# Side-chain preferences of a minibinder against L-2-amino-thiazoline-4-carboxylic acid hydrolase

A glycine, the only amino acid without a side chain, lay within one helix of the binding site on L-2-amino-thiazoline-4-carboxylic acid hydrolase from Bacillota. Around it, this target presented a largely nonpolar surface bordered by lysines. All structures and binding outcomes described here were predicted computationally, and none was measured.

Target sequence: MELEQKIKMLQVIYAGALADSVLRMGKEGILEKVALEKREEQMHTGKYRASQFGIDKPEDVFLVLSELFGCANWSVNSDNEGLKAEATKCMLCALAKKIGAQSPCNIFCLDPMEGMIRGLNPDINFEVTETLWSGQKCKVNVLNKK

Starting minibinder, 71 residues: NNKTEDEILESLKEKYGDLTKVFSEDEIRYMIKEAYDKPDPEFIVLQVLFLKANFGFDDPKGLVEFFIEFL

Structure prediction before any mutation:
């Protein structure tokens, strides 16, 4: 099996494992509790994780993770107010819907990204305005405070 | 791709053996037919087999359609 096919297979299995995890946590009634606990950890460890991926700019949190995990097609536009990131496809979100899980978006995607971005620049406002779970795309604004 | 649907099914059985038993032969043939016009229908079907085997995802119609779009 060629390297490119191995990477795609790992990306699929990773998304499957996360979707299955959300389904099972939801069935046990613990998803919200686990998501809150993991969010607390993500907010404290985010700078360290960004460093592990070689990420030093907020826009690269979206782009590097998109390439590495292959689940979403994030694009980022920046201006003097900050960043606007959008994705129109997400493998994890789509798989979670197909298996009847609850939303995987906060626990495994948005909170980890927020943690890294806040770790890189604590003076930002991370705002999720739409997700593929309930809308037509994922939309995130990363805005400078004040 | 240069293979017939029967050749793709036999290739899956030869390469992956018992993995192909996670669905009925009719279900696998359905997935192959839906993916047939893609460059690598065998790889698309393989991903559905892996998700069933590892996590019990039991929606071959929905998943093959999904992977046709993503892969």
């Amino acid at each position: 099996m060629e390297l490119e096919q191995k990477i795609k297979m790992l990306q699929v299995i990773y998304a499957g494992a996360l979707a299955d995890s959300v389904l099972r946590m939801g069935k046990e009634g613990i998803l919200e509790k686990v998501a809150l606990e993991k969010r607390e950890e993500q907010m404290h460890t985010g700078k360290y994780r960004a460093s592990q991926f070689g990420i030093d700019k907020p826009e690269d949190v979206f782009l590097v993770l998109s390439e590495l995990f292959g689940c979403a097609n994030w694009s980022v536009n920046s201006d003097n107010e900050g960043l606007k990131a959008e994705a129109t496809k997400c493998m994890l979100c789509a798989l979670a819907k197909k298996i009847g899980a609850q939303s995987p978006c906060n626990i495994f995607c948005l909170d980890p990204m927020e943690g890294m971005i806040r770790g890189l620049n604590p003076d930002i406002n991370f705002e999720v305005t739409e997700t593929l779970w309930s809308g037509q795309k994922c939309k995130v604004n990363v805005l400078n405070k004040k | 791709n240069n293979k017939t649907e029967d050749e793709i099914l036999e290739s899956l059985k030869e390469k992956y053996g018992d993995l192909t038993k996670v669905f009925s032969e009719d279900e696998i043939r359905y997935m192959i037919k839906e993916a047939y016009d893609k460059p690598d229908p065998e790889f698309i079907v393989l991903q559905v087999l892996f998700l069933k085997a590892n996590f019990g995802f039991d929606d071959p119609k929905g998943l093959v359609e999904f992977f046709i779009e993503f892969l």

The binder engaged the site through its fourth and fifth helices and nearby loops. Its variants formed a ranked series, each compared with the working design, the best design up to that round.

(1) Phe66 to Val, in the fifth helix, gave the variant a large predicted advantage over the starting design. Phenylalanine had rested on target Met91 and Ala94, whereas valine met Ala94, Leu95 and Lys98. Binder Glu65 also gained a salt bridge to target Lys98, and binder Phe67 reached target Met91 and Leu95. The smaller nonpolar side chain probably let the helix settle more closely, and the variant became the working design.

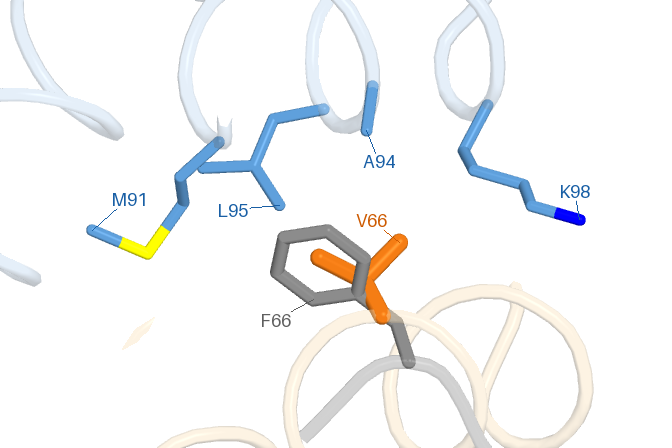
Phe66 to Val, with the old side chain in gray, the new one in orange, and target Met91, Ala94, Leu95 and Lys98 in blue. Here and below, any dashes link polar atoms that lie close in one sampled model; some don't hold up in repeat predictions, and the text doesn't count them.

(2) Following Gly62 to Gln, in the same helix, the binder was predicted to bind more weakly. Glycine had only grazed target Lys98, while glutamine lay against it and formed a hydrogen bond. These added contacts did not explain the loss, and glycine was retained.

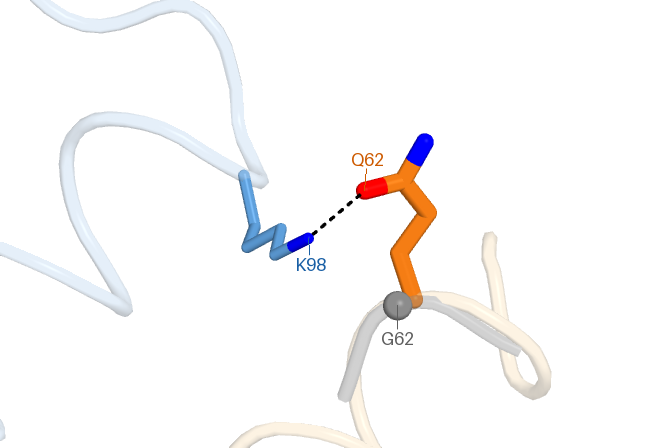
Gly62 to Gln beside target Lys98.

(3) Phe67 to Met, also in the fifth helix, rendered the binder more potent in the prediction. Methionine kept the ring's contacts with target Val12 and Met91 but not Leu95. Binder Gln47 gained target Met9, while binder Leu51 lost target Leu95. A flexible chain may have fitted this space better than a rigid ring, and the substitution was carried forward.

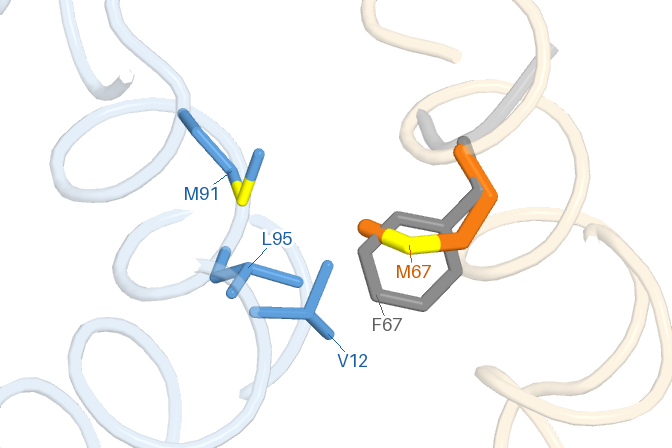
Phe67 to Met among target Val12, Met91 and Leu95.

(4) Gly62 to Trp with Phe70 to Trp, both in the fifth helix, left a large computed advantage with the working design. Trp62 spread over target Ala94, Leu95 and Lys98, and Trp70 added target Cys71 and Ala72 to the existing contacts with Lys89, Cys90 and Met91. Among other shifts, binder Glu65 lost its salt bridge and binder Val66 left target Ala94. The bulky rings may have unseated the helix, although neither could be blamed alone.

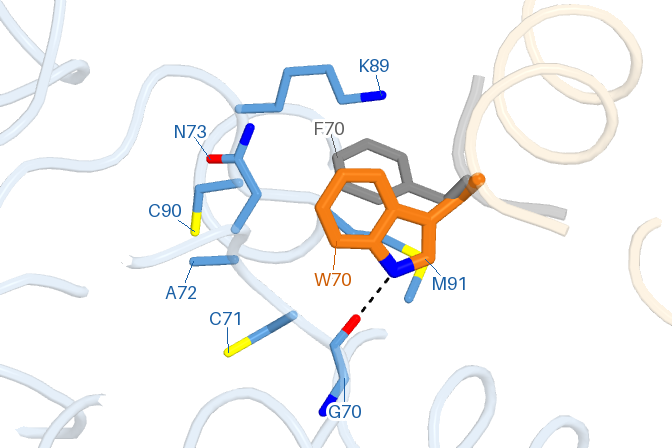
Phe70 to Trp near target Cys71, Ala72, Lys89, Cys90 and Met91.

(5) After Phe50 to Val and Asn54 to Leu, in the fourth helix, the binder was expected to bind more strongly. Val50 kept contact with target Met9 and added Ile13, while Leu54 settled against that same isoleucine, which asparagine had scarcely reached. Binder Leu71 lost target Val12. Better nonpolar coverage of the isoleucine plausibly explained the gain, and both substitutions entered the working design, their separate contributions unknown.

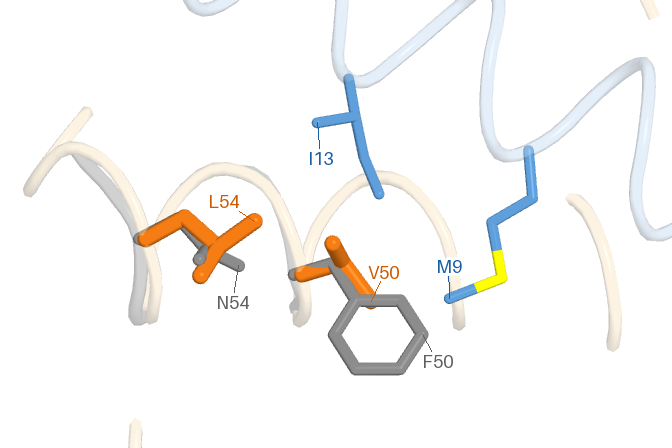
Phe50 to Val and Asn54 to Leu beside target Met9 and Ile13.

(6) Glu69 to Val, late in the fifth helix, left predicted potency about equal. Glutamate had leaned on target Lys89 and made a backbone hydrogen bond with it, whereas valine only brushed it. That interaction appeared dispensable, but the working design was unchanged.

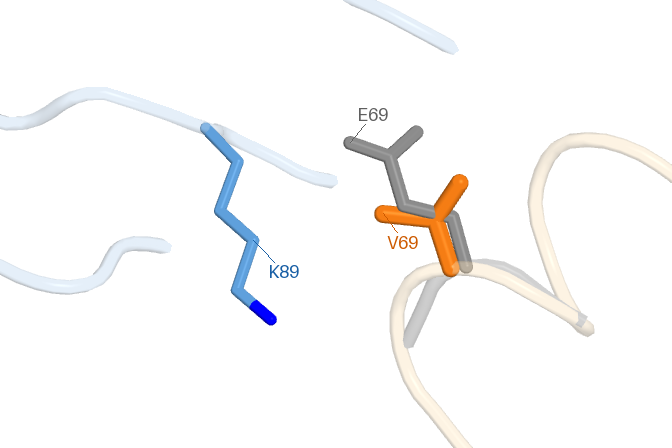
Glu69 to Val beside target Lys89.

(7) Phe57 to Thr with Asp59 to Ile, in the loop between the fourth and fifth helices, put the variant at a large predicted disadvantage. Phe57 had covered target Gly16, Asp20 and Ile99, and Asp59 had skimmed target Lys98. Neither replacement held a lasting contact, and packing along the fourth helix rearranged. Loss of the ring was a likely cause, though it was not tested alone.

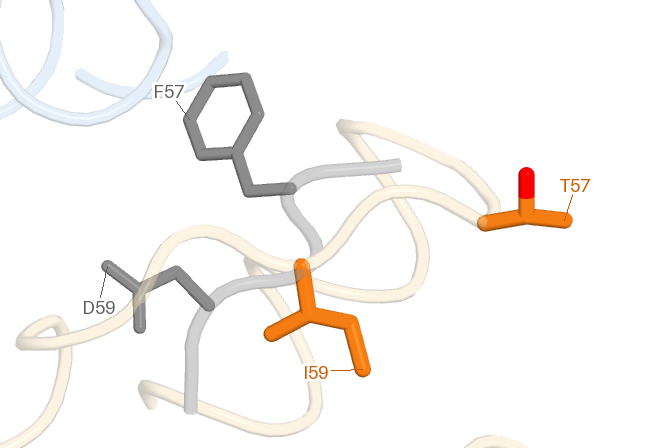
Phe57 to Thr and Asp59 to Ile, with the old binder laid onto the new pose and no target residue near enough to draw.

(8) Following Gln47 to Phe, in the fourth helix, modelled binding was far weaker. The ring retained glutamine's contacts with target Met9 and Val12 and added Lys8. Binder Leu46 also reached target Met9, but binder Asp40 lost its hydrogen bond to target Gln5. The extra bulk may have displaced this end of the interface, and glutamine stayed.

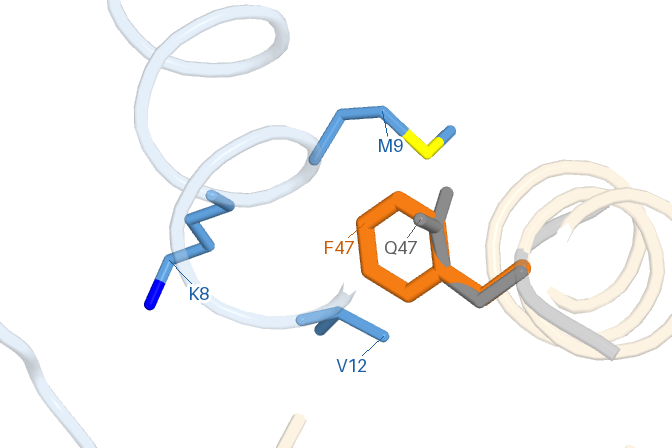
Gln47 to Phe against target Lys8, Met9 and Val12.

(9) Phe70 to His yielded a binder predicted to be about as potent as the working design. Histidine stayed on target Cys90 and Met91 and hydrogen-bonded to the latter's backbone. It left target Lys89, which formed a salt bridge with binder Glu69. Polar gains perhaps balanced lost packing, and phenylalanine was kept.

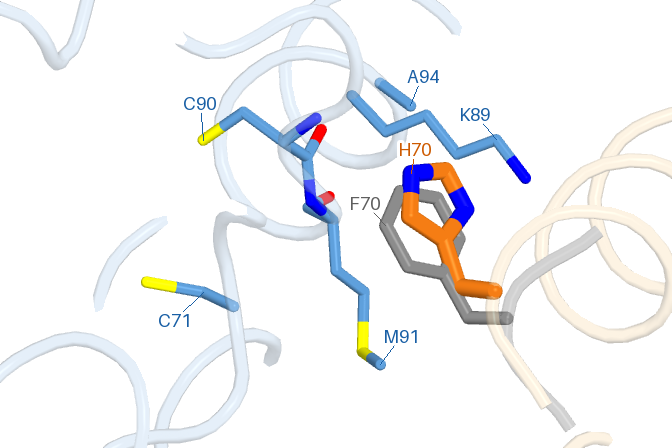
Phe70 to His among target Cys71, Lys89, Cys90, Met91 and Ala94.

(10) Met31 to Leu, in the third helix, produced a computed tie with the working design. Neither side chain made sustained contact with the target, consistent with a conservative change outside the interface. It was not adopted.

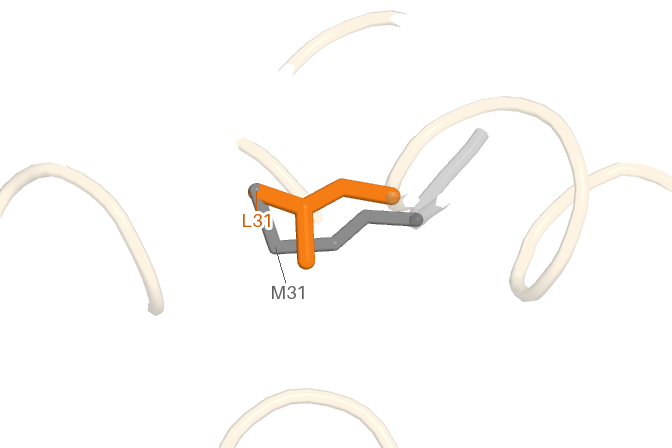
Met31 to Leu, with no target residue close enough to show.

(11) With Phe55 to Leu in the fourth helix and Phe57 to Lys in the adjoining loop, the binder was predicted to bind far more weakly. Phe55 had spanned target Gly16, Ala17 and Asp20, but leucine reached only Gly16. Lys57 kept target Ile99 while losing Gly16 and Asp20. Together with round 7, this suggested that broad rings suited the surface left open by the target glycine, although neither position was isolated.

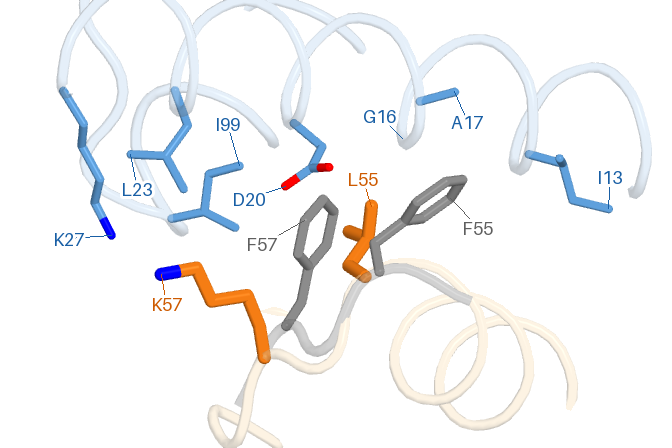
Phe55 to Leu and Phe57 to Lys near target Gly16, Ala17, Asp20 and Ile99.

(12) Leu51 to Glu in the fourth helix, with Leu71 to Ala at the C-terminus, left expected potency essentially unchanged. Glutamate still lay against target Val12, presumably through its methylene groups, and alanine gave up only a marginal contact with target Lys8. Binder Leu46 gained target Met9, and binder Phe70 made a backbone hydrogen bond with target Lys8. The pair was not carried forward.

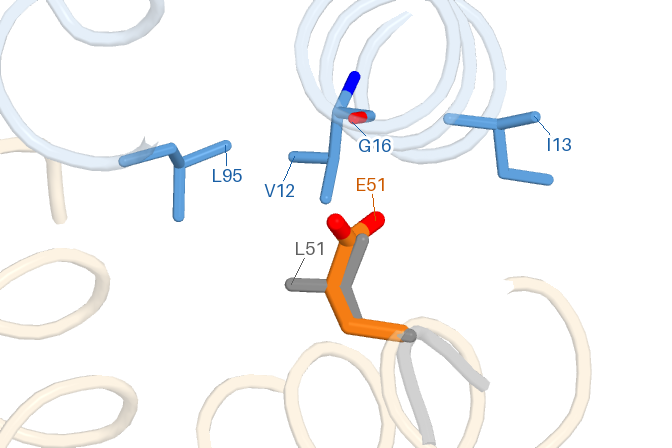
Leu51 to Glu near target Val12, Ile13, Gly16 and Leu95.

(13) Phe55 to Tyr, set against the working design, was a predicted tie. Tyrosine preserved the contacts with target Gly16, Ala17 and Asp20 and added a hydrogen bond to the backbone of target Ile13. The shared ring seemed to matter more than the hydroxyl, and phenylalanine remained.

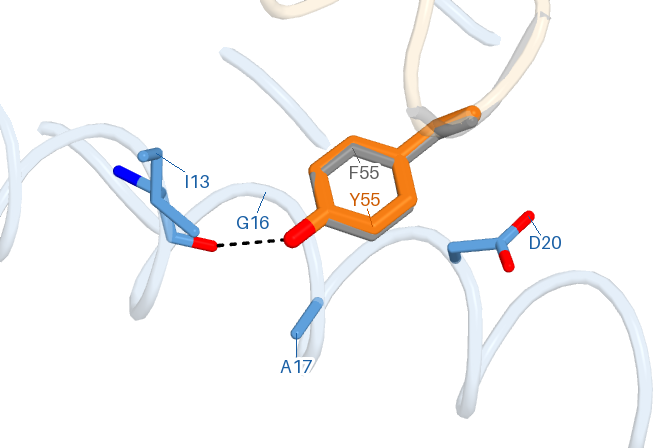
Phe55 to Tyr beside target Ile13, Gly16, Ala17 and Asp20.

(14) After Val66 to Asn, computed binding was weaker. Asparagine kept target Ala94 and Lys98 and hydrogen-bonded to the alanine's backbone, but lost target Leu95. Read with round 1, this implied that the position favored a side chain both small and nonpolar, and valine stayed.

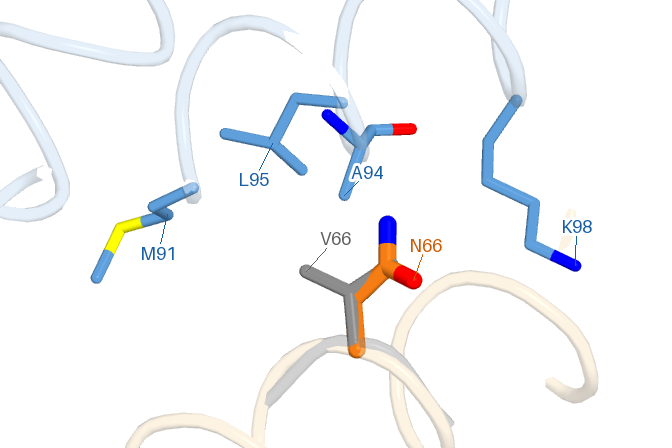
Val66 to Asn among target Met91, Ala94, Leu95 and Lys98.

(15) Phe43 to Lys, early in the fourth helix, made the binder less potent in the prediction. The ring had lain across target Met1, Gln5 and Lys8, whereas lysine met only Lys8, bringing like charges together. Binder Asp40 lost its hydrogen bond, and binder Val50 left target Met9. Repulsion and reduced packing probably both contributed, and the substitution was set aside.

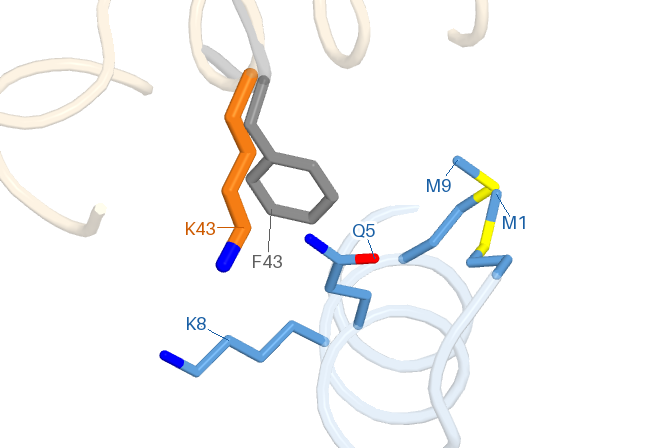
Phe43 to Lys near target Met1, Gln5, Lys8 and Met9.

(16) Gly62 to Phe with Val66 to Phe left the working design far ahead in predicted binding. Phe62 rested on target Lys98, while Phe66 exchanged that lysine for target Met91. The lysine's salt bridge passed from binder Glu65 to Asp59, and binder Gln47 and Phe57 lost target Val12 and Asp20, respectively. Crowding beneath the fifth helix would fit rounds 1, 2 and 4 as well, though each ring's share remained uncertain.

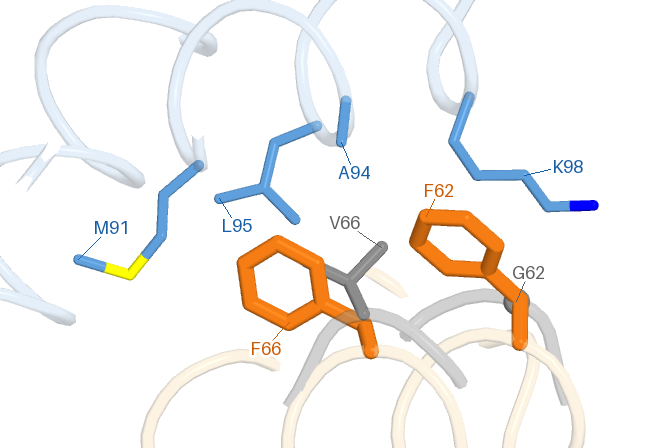
Gly62 to Phe and Val66 to Phe beside target Met91, Ala94, Leu95 and Lys98.

(17) Following Asp59 to Asn in the loop and Glu65 to Gly in the fifth helix, the binder was expected to bind about as strongly as before. Asparagine turned a glancing contact with target Lys98 into a hydrogen bond to its backbone, while glycine abolished the salt bridge. Either the bridge contributed little or the new bond compensated, and neither substitution was kept.

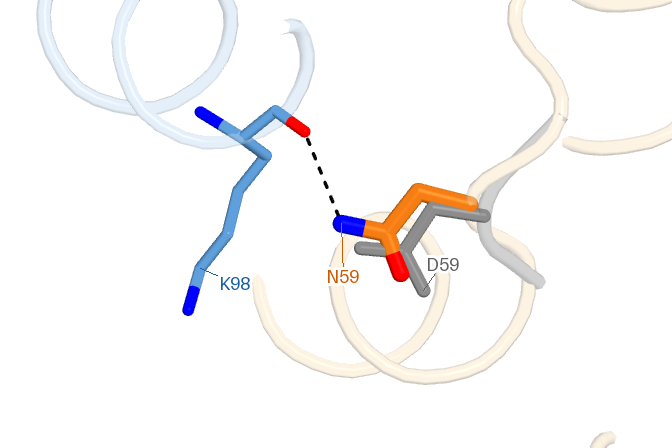
Asp59 to Asn beside target Lys98.

The best design overall was the working design from round 5, combining Phe50 to Val, Asn54 to Leu, Phe66 to Val and Phe67 to Met. Its predicted binding was far better than that of the start, and its interface was modelled with confidence.

Final sequence: NNKTEDEILESLKEKYGDLTKVFSEDEIRYMIKEAYDKPDPEFIVLQVLVLKALFGFDDPKGLVEVMIEFL

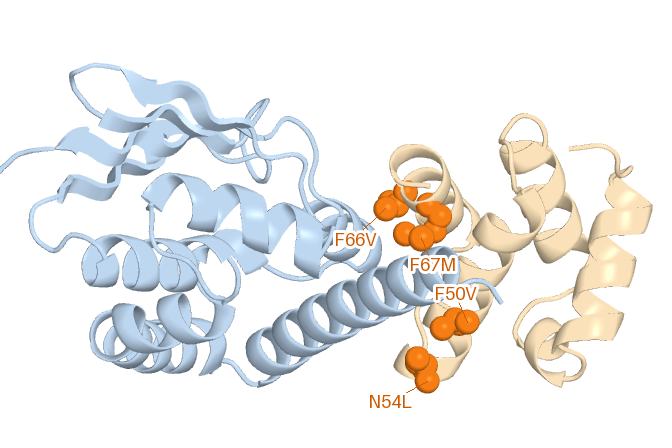
The final complex, with the target in pale blue, the binder in pale orange, and side chains differing from the start as orange spheres.

Taken together, the predictions favored closely fitted nonpolar side chains: binder Val66 against target Ala94, Leu95 and Lys98, flexible Met67 between target Val12 and Met91, and the aliphatic pair Val50 and Leu54 around target Ile13. Rings appeared suited to binder positions 55 and 57 over target Gly16, position 43 beside target Lys8, and position 70 by target Cys90, with tyrosine tolerated at 55 and histidine at 70. Added hydrogen bonds brought no evident benefit. The predictions disfavored enlarging binder Gly62, placing phenylalanine at 47 or 66, making 66 polar, setting a positive charge at 43, and the paired substitutions that stripped rings from over the target glycine.